Editing a nanobody against a DUF503 protein

The target is a DUF503 domain-containing protein from Campylobacterota.

Target sequence: MLIIHALITLDLPYITSLKGRRKILQSIKEKLKNKNVAVADLSGEYAKEGLLELVFFASSQNDANNKIQNLHKFLDDNFPDIRYTLEYEIV

Starting nanobody, numbered sequentially along the chain: QVQLQESGGGLVQAGGSLRLSCAASGTTGRIIRMGWYRQAPGKEREFVATINIFGSTDYADSVKGRFTISRDNAKNTVYLQMNSLKPEDTAVYYCAVRLGLGLLQWYWGQGTQVTVSS

Here is the predicted structure of the unmutated complex.
């Protein structure tokens, strides 16, 4: 059993307030809640940047790769206008 | 450990231009966002400009239209082109970078002096 630690950095150039960012980040958290992923909002005071920390389990390296690809697909499908980076490590 | 090397500061007359550079080295991760801040004597450090890994930029209102931030990802270097300089731009300019996974804090340079005479 592997522990995967991931960070999503979101580019939010059209956001004008922390409240507006929070709405987007909460939408992402809500859509992830049934995928067995722990999600924390680590975003700072710069409203045009979102930071989401994710922690989840994987049964193998292949399972980890599949879950990371599914995260990419989830973001691409549900938030197609938001550029992001996804970085991860096995803990 | 992350090291930031700032350069390009100096003395310039009002209306002149300077270009600041800051090279980051010693990083094991991607630099997600880079920025410039400044601090005049007796004042708090203030935001000047930022640029992220996607090329999206933001500026303080006081420098919009006069300053341009850019980055070279291959060299891990950020630039600040400062045009139409005013005496109120006089300050120590600091480079700052934020890395991705594992390092969620800002790293700061030692600063470079910019002095604009009237």
């Amino acid at each position: 059993m592997l522990i995967i630690h991931a960070l999503i950095t979101l580019d939010l150039p059209y956001i004008t307030s922390l409240k507006g960012r929070r709405k987007i980040l909460q939408s992402i958290k809500e859509k992830l809640k049934n995928k067995n992923v722990a999600v924390a909002d680590l975003s700072g005071e710069y409203a045009k940047e979102g930071l989401l920390e994710l922690v989840f389990f994987a049964s193998s390296q292949n399972d980890a790769n599949n879950k990371i690809q599914n995260l990419h697909k989830f973001l691409d499908d549900n938030f197609p206008d938001i550029r992001y980076t996804l970085e991860y490590e096995i803990v | 450990q992350v090291q930031l090397q700032e350069s390009g500061g100096g003395l310039v007359q009002a209306g002149g231009s300077l270009r600041l550079s800051c090279a980051a080295s010693g990083t094991t991760g991607r630099i997600i966002r880079m920025g410039w801040y400044r601090q005049a004597p007796g004042k708090e450090r203030e935001f000047v400009a930022t640029i992220n890994i996607f090329g999206s930029t933001d500026y303080a209102d006081s420098v919009k239209g006069r300053f341009t931030i850019s980055r070279d990802n291959a060299k891990n270097t950020v630039y600040l082109q400062m045009n139409s300089l005013k005496p109120e731009d006089t300050a120590v300019y600091y480079c700052a970078v934020r890395l991705g996974l594992g390092l969620l804090q800002w790293y700061w340079g030692q600063g470079t002096q910019v002095t604009v005479s009237s």

All structures and effects on binding here are a prediction model's plausible guesses, not measurements.

The first step is R30Q/Q105A. The binder's R30, in CDR1, grazes target T85, L86 and E87, while its Q105, in CDR3, makes no lasting contact. Per the model, the pair probably boosts affinity, so it becomes the incumbent, the design that receives further edits until something beats it. Q30 hydrogen-bonds to target T85 and forms a backbone hydrogen bond with target E87, while A105 stays uninvolved. Gripping this strand plausibly helps, though neither edit is tested alone.

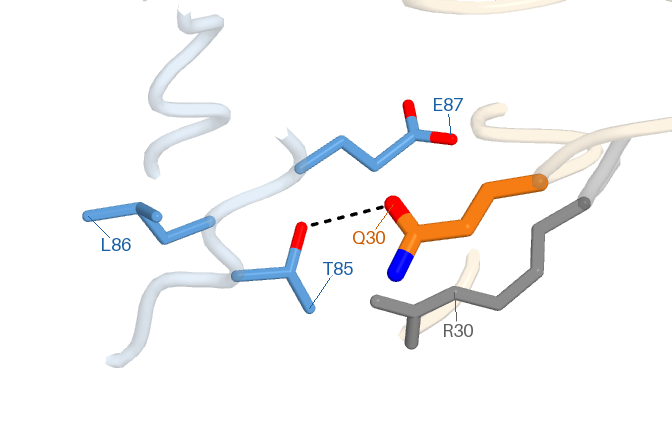
R30Q beside target T85, L86 and E87, with the old side chain gray, the new one orange and target residues blue. These views use one predicted model apiece and draw its polar contacts as dashes; the text follows the consensus of the predictions, so the two can differ.

Next comes G29H/F54I. G29 in CDR1 brushes target E87, while F54 in CDR2 lies against target T9, D11, R83, Y84 and T85. With these edits, the modelled binder appears to fall far short of the incumbent. No reliable pose emerges. Isoleucine may be unable to replace a broad, flat ring, but the histidine could also contribute.

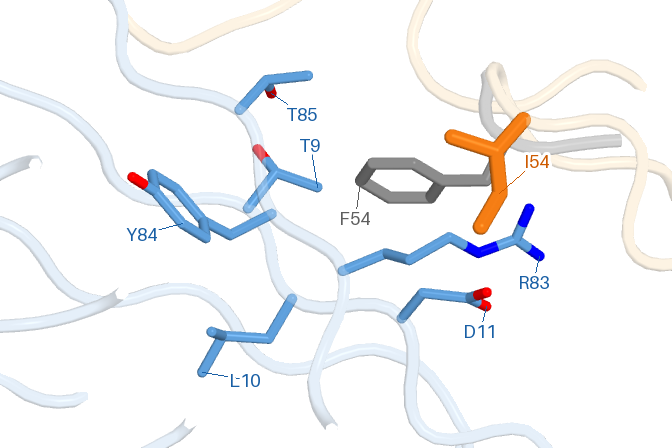
F54I overlaid on the earlier pose, near target T9, D11, R83, Y84 and T85.

F54I/L101I pairs that same ring replacement with an edit in CDR3, where L101 spans target strand segments H5 to L7 and E87 to E89. The predicted result is severe impairment. The binder shifts, I54 has no stable contact, and Q30 loses its hydrogen bonds. I101 keeps its packing partners but not its backbone bond to target E87. The missing ring is the likelier cause.

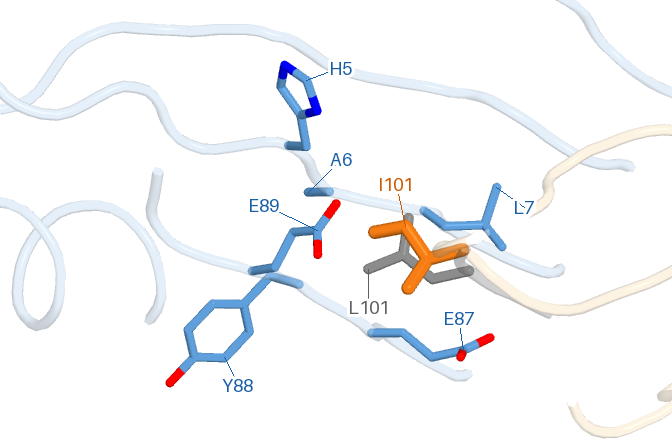
L101I among target H5 to L7 and E87 to E89.

I32V/L101I repeats the CDR3 edit and shortens I32 in CDR1, which rests on target T9 and L51. We'd expect weaker binding than the incumbent's. V32 hardly reaches the target, and I101 loses both target Y88 and the backbone bond to E87. Looser packing at either position could be responsible.

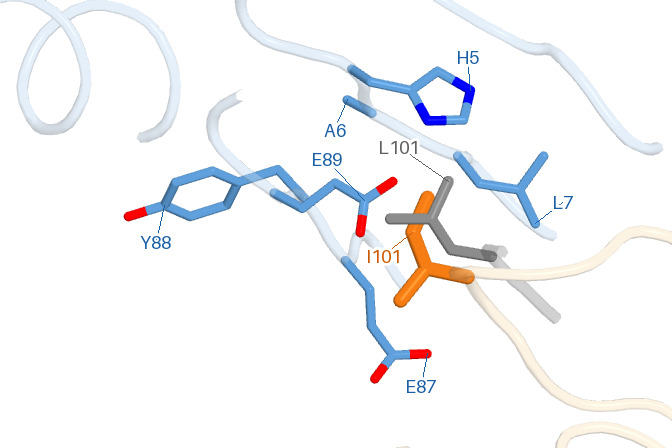
L101I with target H5 to L7 and E87 to E89.

The next step is S56T/T57W/L101I. In CDR2, S56 hydrogen-bonds to target D11 and R83, and T57 has no regular partner. Per the model, affinity probably changes little, and the incumbent stays. T56 keeps the bond to target D11 and trades R83 for packing against P13 and K48. W57 skims target Y46, and I101 retains all of leucine's contacts, so the interface seems largely preserved.

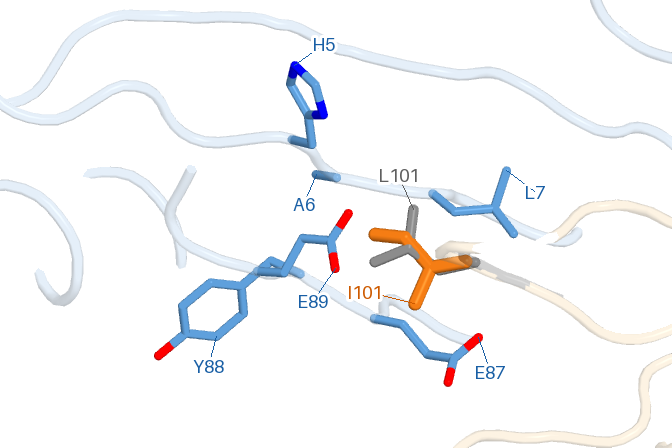
L101I against target H5 to L7 and E87 to E89.

R33V/N52L/L104G edits all three binding loops. R33 in CDR1 lies on target Y46 and forms a salt bridge with E49, N52 in CDR2 hydrogen-bonds to target D11, and L104 in CDR3 touches target L42. So edited, the binder is predicted to trail the incumbent badly. It docks differently, with L52 on target L7 and L51, V33 scarcely engaged and G104 free. Removing polar anchors and a hydrophobic contact together probably undoes the original fit.

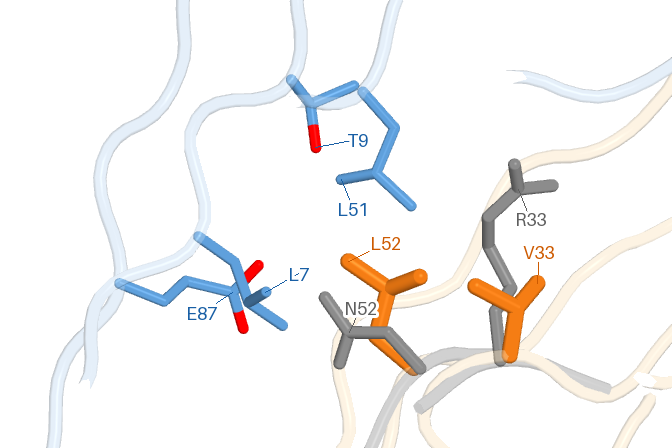
N52L and R33V near target L7, T9, L51 and E87, with the old binder overlaid on the new pose.

In I32L/S56R/R98I, the outgoing I32 contacts target T9 and L51, S56 bonds to target D11 and R83, and R98 in CDR3 grazes target E49 and L51. What follows for computed binding is impairment. R56 gains a salt bridge to target D11 but sits near the positive target R83, while N52 switches from target D11 to E49. L32 loses target T9, and I98 disengages. Repulsion and lost packing may outweigh the new bridge.

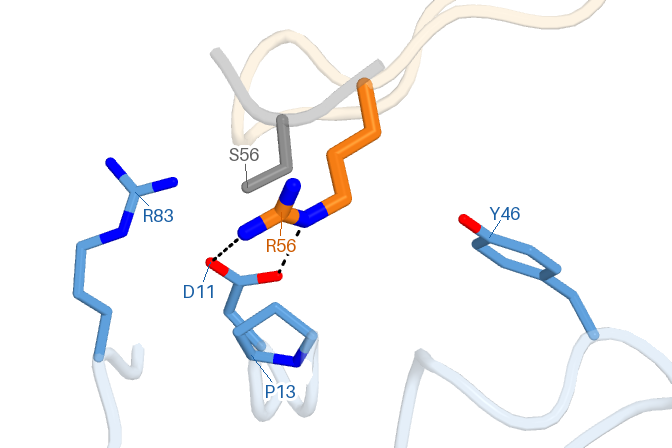
S56R near target D11, P13, Y46 and R83.

G29S/Q30R/R33L reworks CDR1, where G29 brushes target E87, Q30 bonds to target T85 and E87, and R33 pairs with target E49. We'd expect binding far weaker than the incumbent's. S29 makes no lasting contact. R30 packs against target T85 and L33 against target Y46, but their predecessors' hydrogen bonds and salt bridge are gone. Packing alone seems insufficient, even with R98 now bridging to target E49.

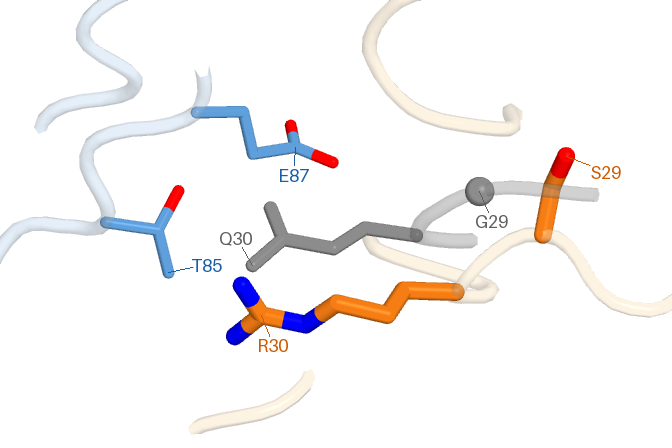
Q30R and G29S beside target T85 and E87.

F54L/L101N replaces the ring over target R83 to T85 and the leucine spanning two target strands. Per the model, it probably lowers affinity sharply. The binder finds no dependable placement, so contacts offer no explanation. Asparagine may be too polar for a site beside target L7 and Y88, and leucine covers less surface than phenylalanine.

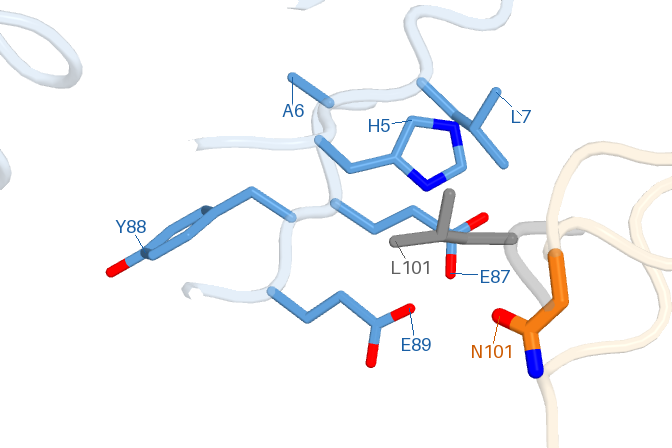
L101N with target H5 to L7 and E87 to E89.

I32N/F54L alters two binder residues that both lean on target T9. With it in place, the modelled binder appears much poorer than the incumbent. N32 hydrogen-bonds to target T9 but leaves L51. L54 holds target R83 to T85 but leaves T9 and D11, and Q30 loses its hydrogen bonds. The new polar contact apparently cannot repay these losses.

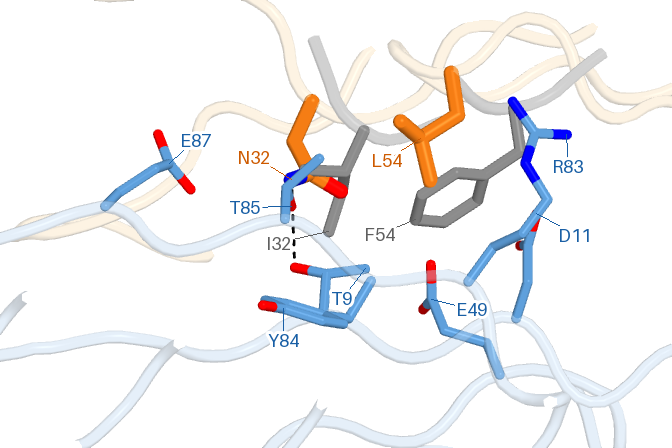
F54L and I32N near target T9, D11 and R83 to T85.

R33K/I53R/L101F changes the partner of target Y46 and E49, a CDR2 residue resting on target T85, and the leucine beside target L7. The predicted consequence is a large loss of binding. With no trustworthy pose, the cause is uncertain. Lysine may not reproduce arginine's geometry, R53 adds a charge, and F101 may be too bulky.

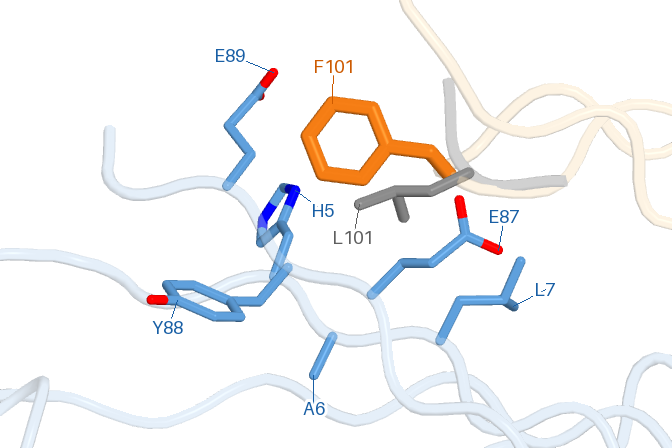
L101F among target H5 to L7 and E87 to E89.

R33Y/N52T replaces the binder's links to two target acids, E49 and D11. We'd expect this variant to bind far more weakly than the incumbent. The model cannot place it with confidence. Tyrosine lacks the charge for a salt bridge and threonine has less reach than asparagine, so both links may fail.

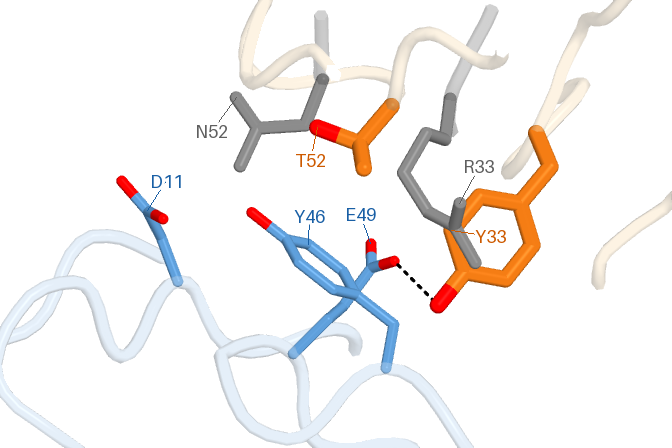
R33Y and N52T near target D11, Y46 and E49.

G29S/S56T enlarges the glycine grazing target E87 and the serine bonded to target D11 and R83. Per the model, it probably raises affinity, and both edits pass into a new incumbent. S29 still only brushes target E87. T56 keeps target D11, drops the R83 bond and packs against P13. Its added methyl group may suit the proline ring, though serine could also help by restraining CDR1.

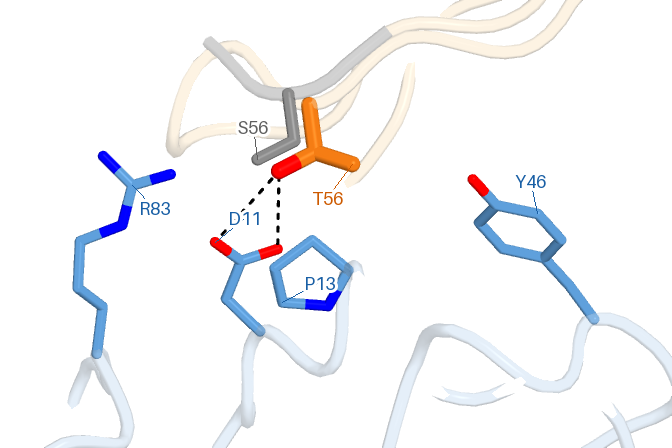
S56T beside target D11, P13, Y46 and R83.

I32V/R33I edits CDR1 neighbors, one on target T9 and L51, the other on target Y46 and E49. The resulting binder is predicted to lag far behind the incumbent. Both new side chains make only glancing contact, and the salt bridge disappears. They are probably too short for this part of the surface.

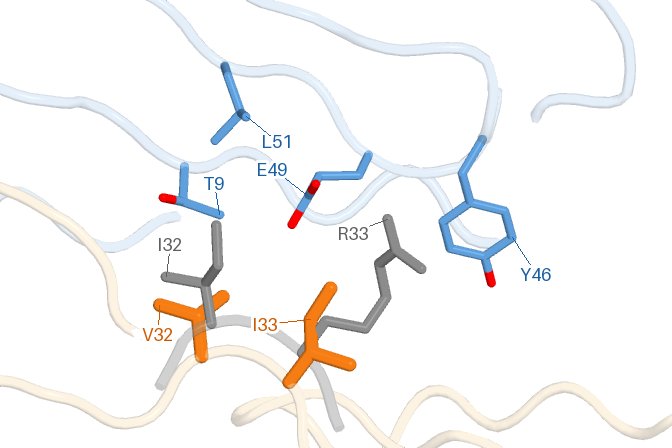
I32V and R33I near target T9, Y46, E49 and L51.

In S29E/L104E, acids replace the serine near target E87 and the leucine now resting on target L7 and L42. What follows in the prediction is heavy impairment. Neither glutamate holds a contact, and Q30 loses its hydrogen bonds. E29 may be repelled by target E87, while E104 likely suits the target's leucine patch poorly.

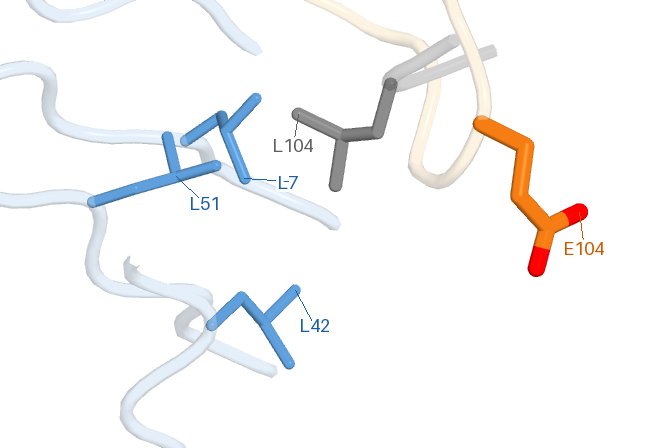
L104E beside target L7, L42 and L51.

I32V/D58K trims the residue on target T9 and L51 and reverses a charge in CDR2, where D58 hydrogen-bonds to target Y46 and pairs with target K48. We'd expect much weaker binding than the incumbent's. No convincing pose results. Setting lysine against lysine is a plausible cause, although every variant carrying V32 so far has also lost ground.

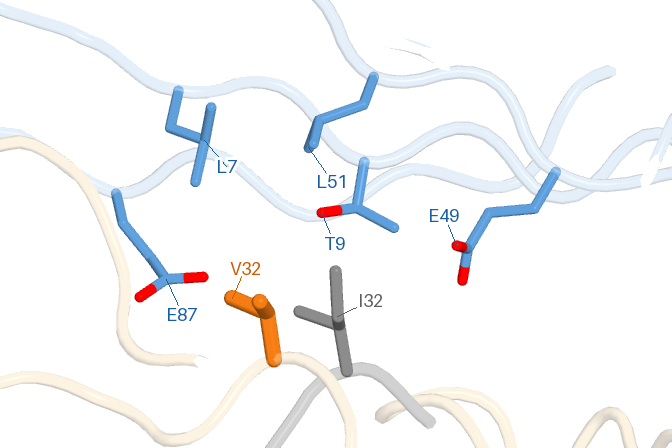
I32V with target L7, T9, E49, L51 and E87.

R98L/L101I/L104F reworks CDR3. R98 skims target L42, E49 and L51, L101 spans the two target strands, and L104 sits on target L7 and L42. Per the model, the combination probably boosts affinity, and it becomes the incumbent. L98 remains peripheral, I101 preserves leucine's contacts, and F104 adds target L51, though I32 lets go of target T9. Fuller coverage of the leucine patch may explain the gain, but no edit is isolated.

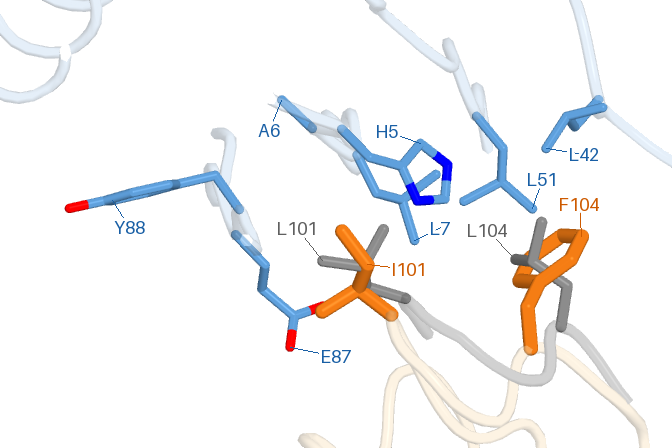
L101I and L104F against target H5 to L7, L42, L51, E87 and Y88.

This incumbent is the best design overall. It carries G29S/R30Q/S56T/R98L/L101I/L104F/Q105A, has a confidently modelled interface, and is predicted to bind far better than the start.

Final sequence: QVQLQESGGGLVQAGGSLRLSCAASGTTSQIIRMGWYRQAPGKEREFVATINIFGTTDYADSVKGRFTISRDNAKNTVYLQMNSLKPEDTAVYYCAVLLGIGLFAWYWGQGTQVTVSS

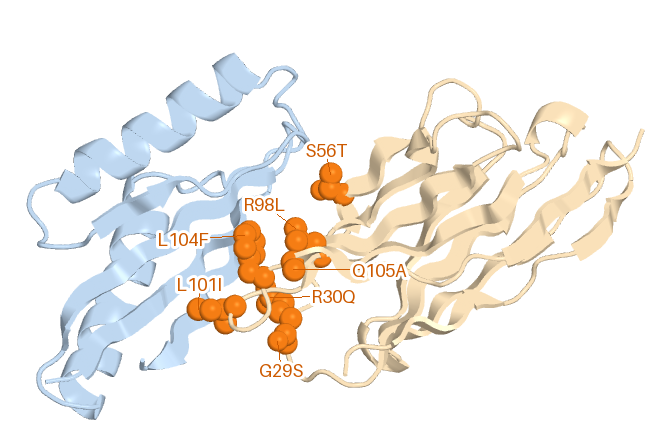
The final complex, with the target pale blue, the binder pale orange and side chains that differ from the start as orange spheres.

The predictions favor a binder that covers this target's strands with closely fitting hydrophobic side chains. That means phenylalanine at binder position 54 over target R83 to T85, leucine or isoleucine at 101 beside target L7 and Y88, isoleucine at 32 on target L51, and a large nonpolar residue at 104 on target L7, L42 and L51.

Around these, they favor matched polar partners: binder Q30 for target T85, R33 for target Y46 and E49, N52 and a small hydroxyl residue at 56 for target D11, and D58 for target Y46 and K48. Because edits come in groups, each preference is an inference. On that basis, the predictions argue against replacing the binder's R33 or F54, shortening its I32, putting polar groups at its positions 101 and 104, or setting like charges beside target K48, R83 or E87.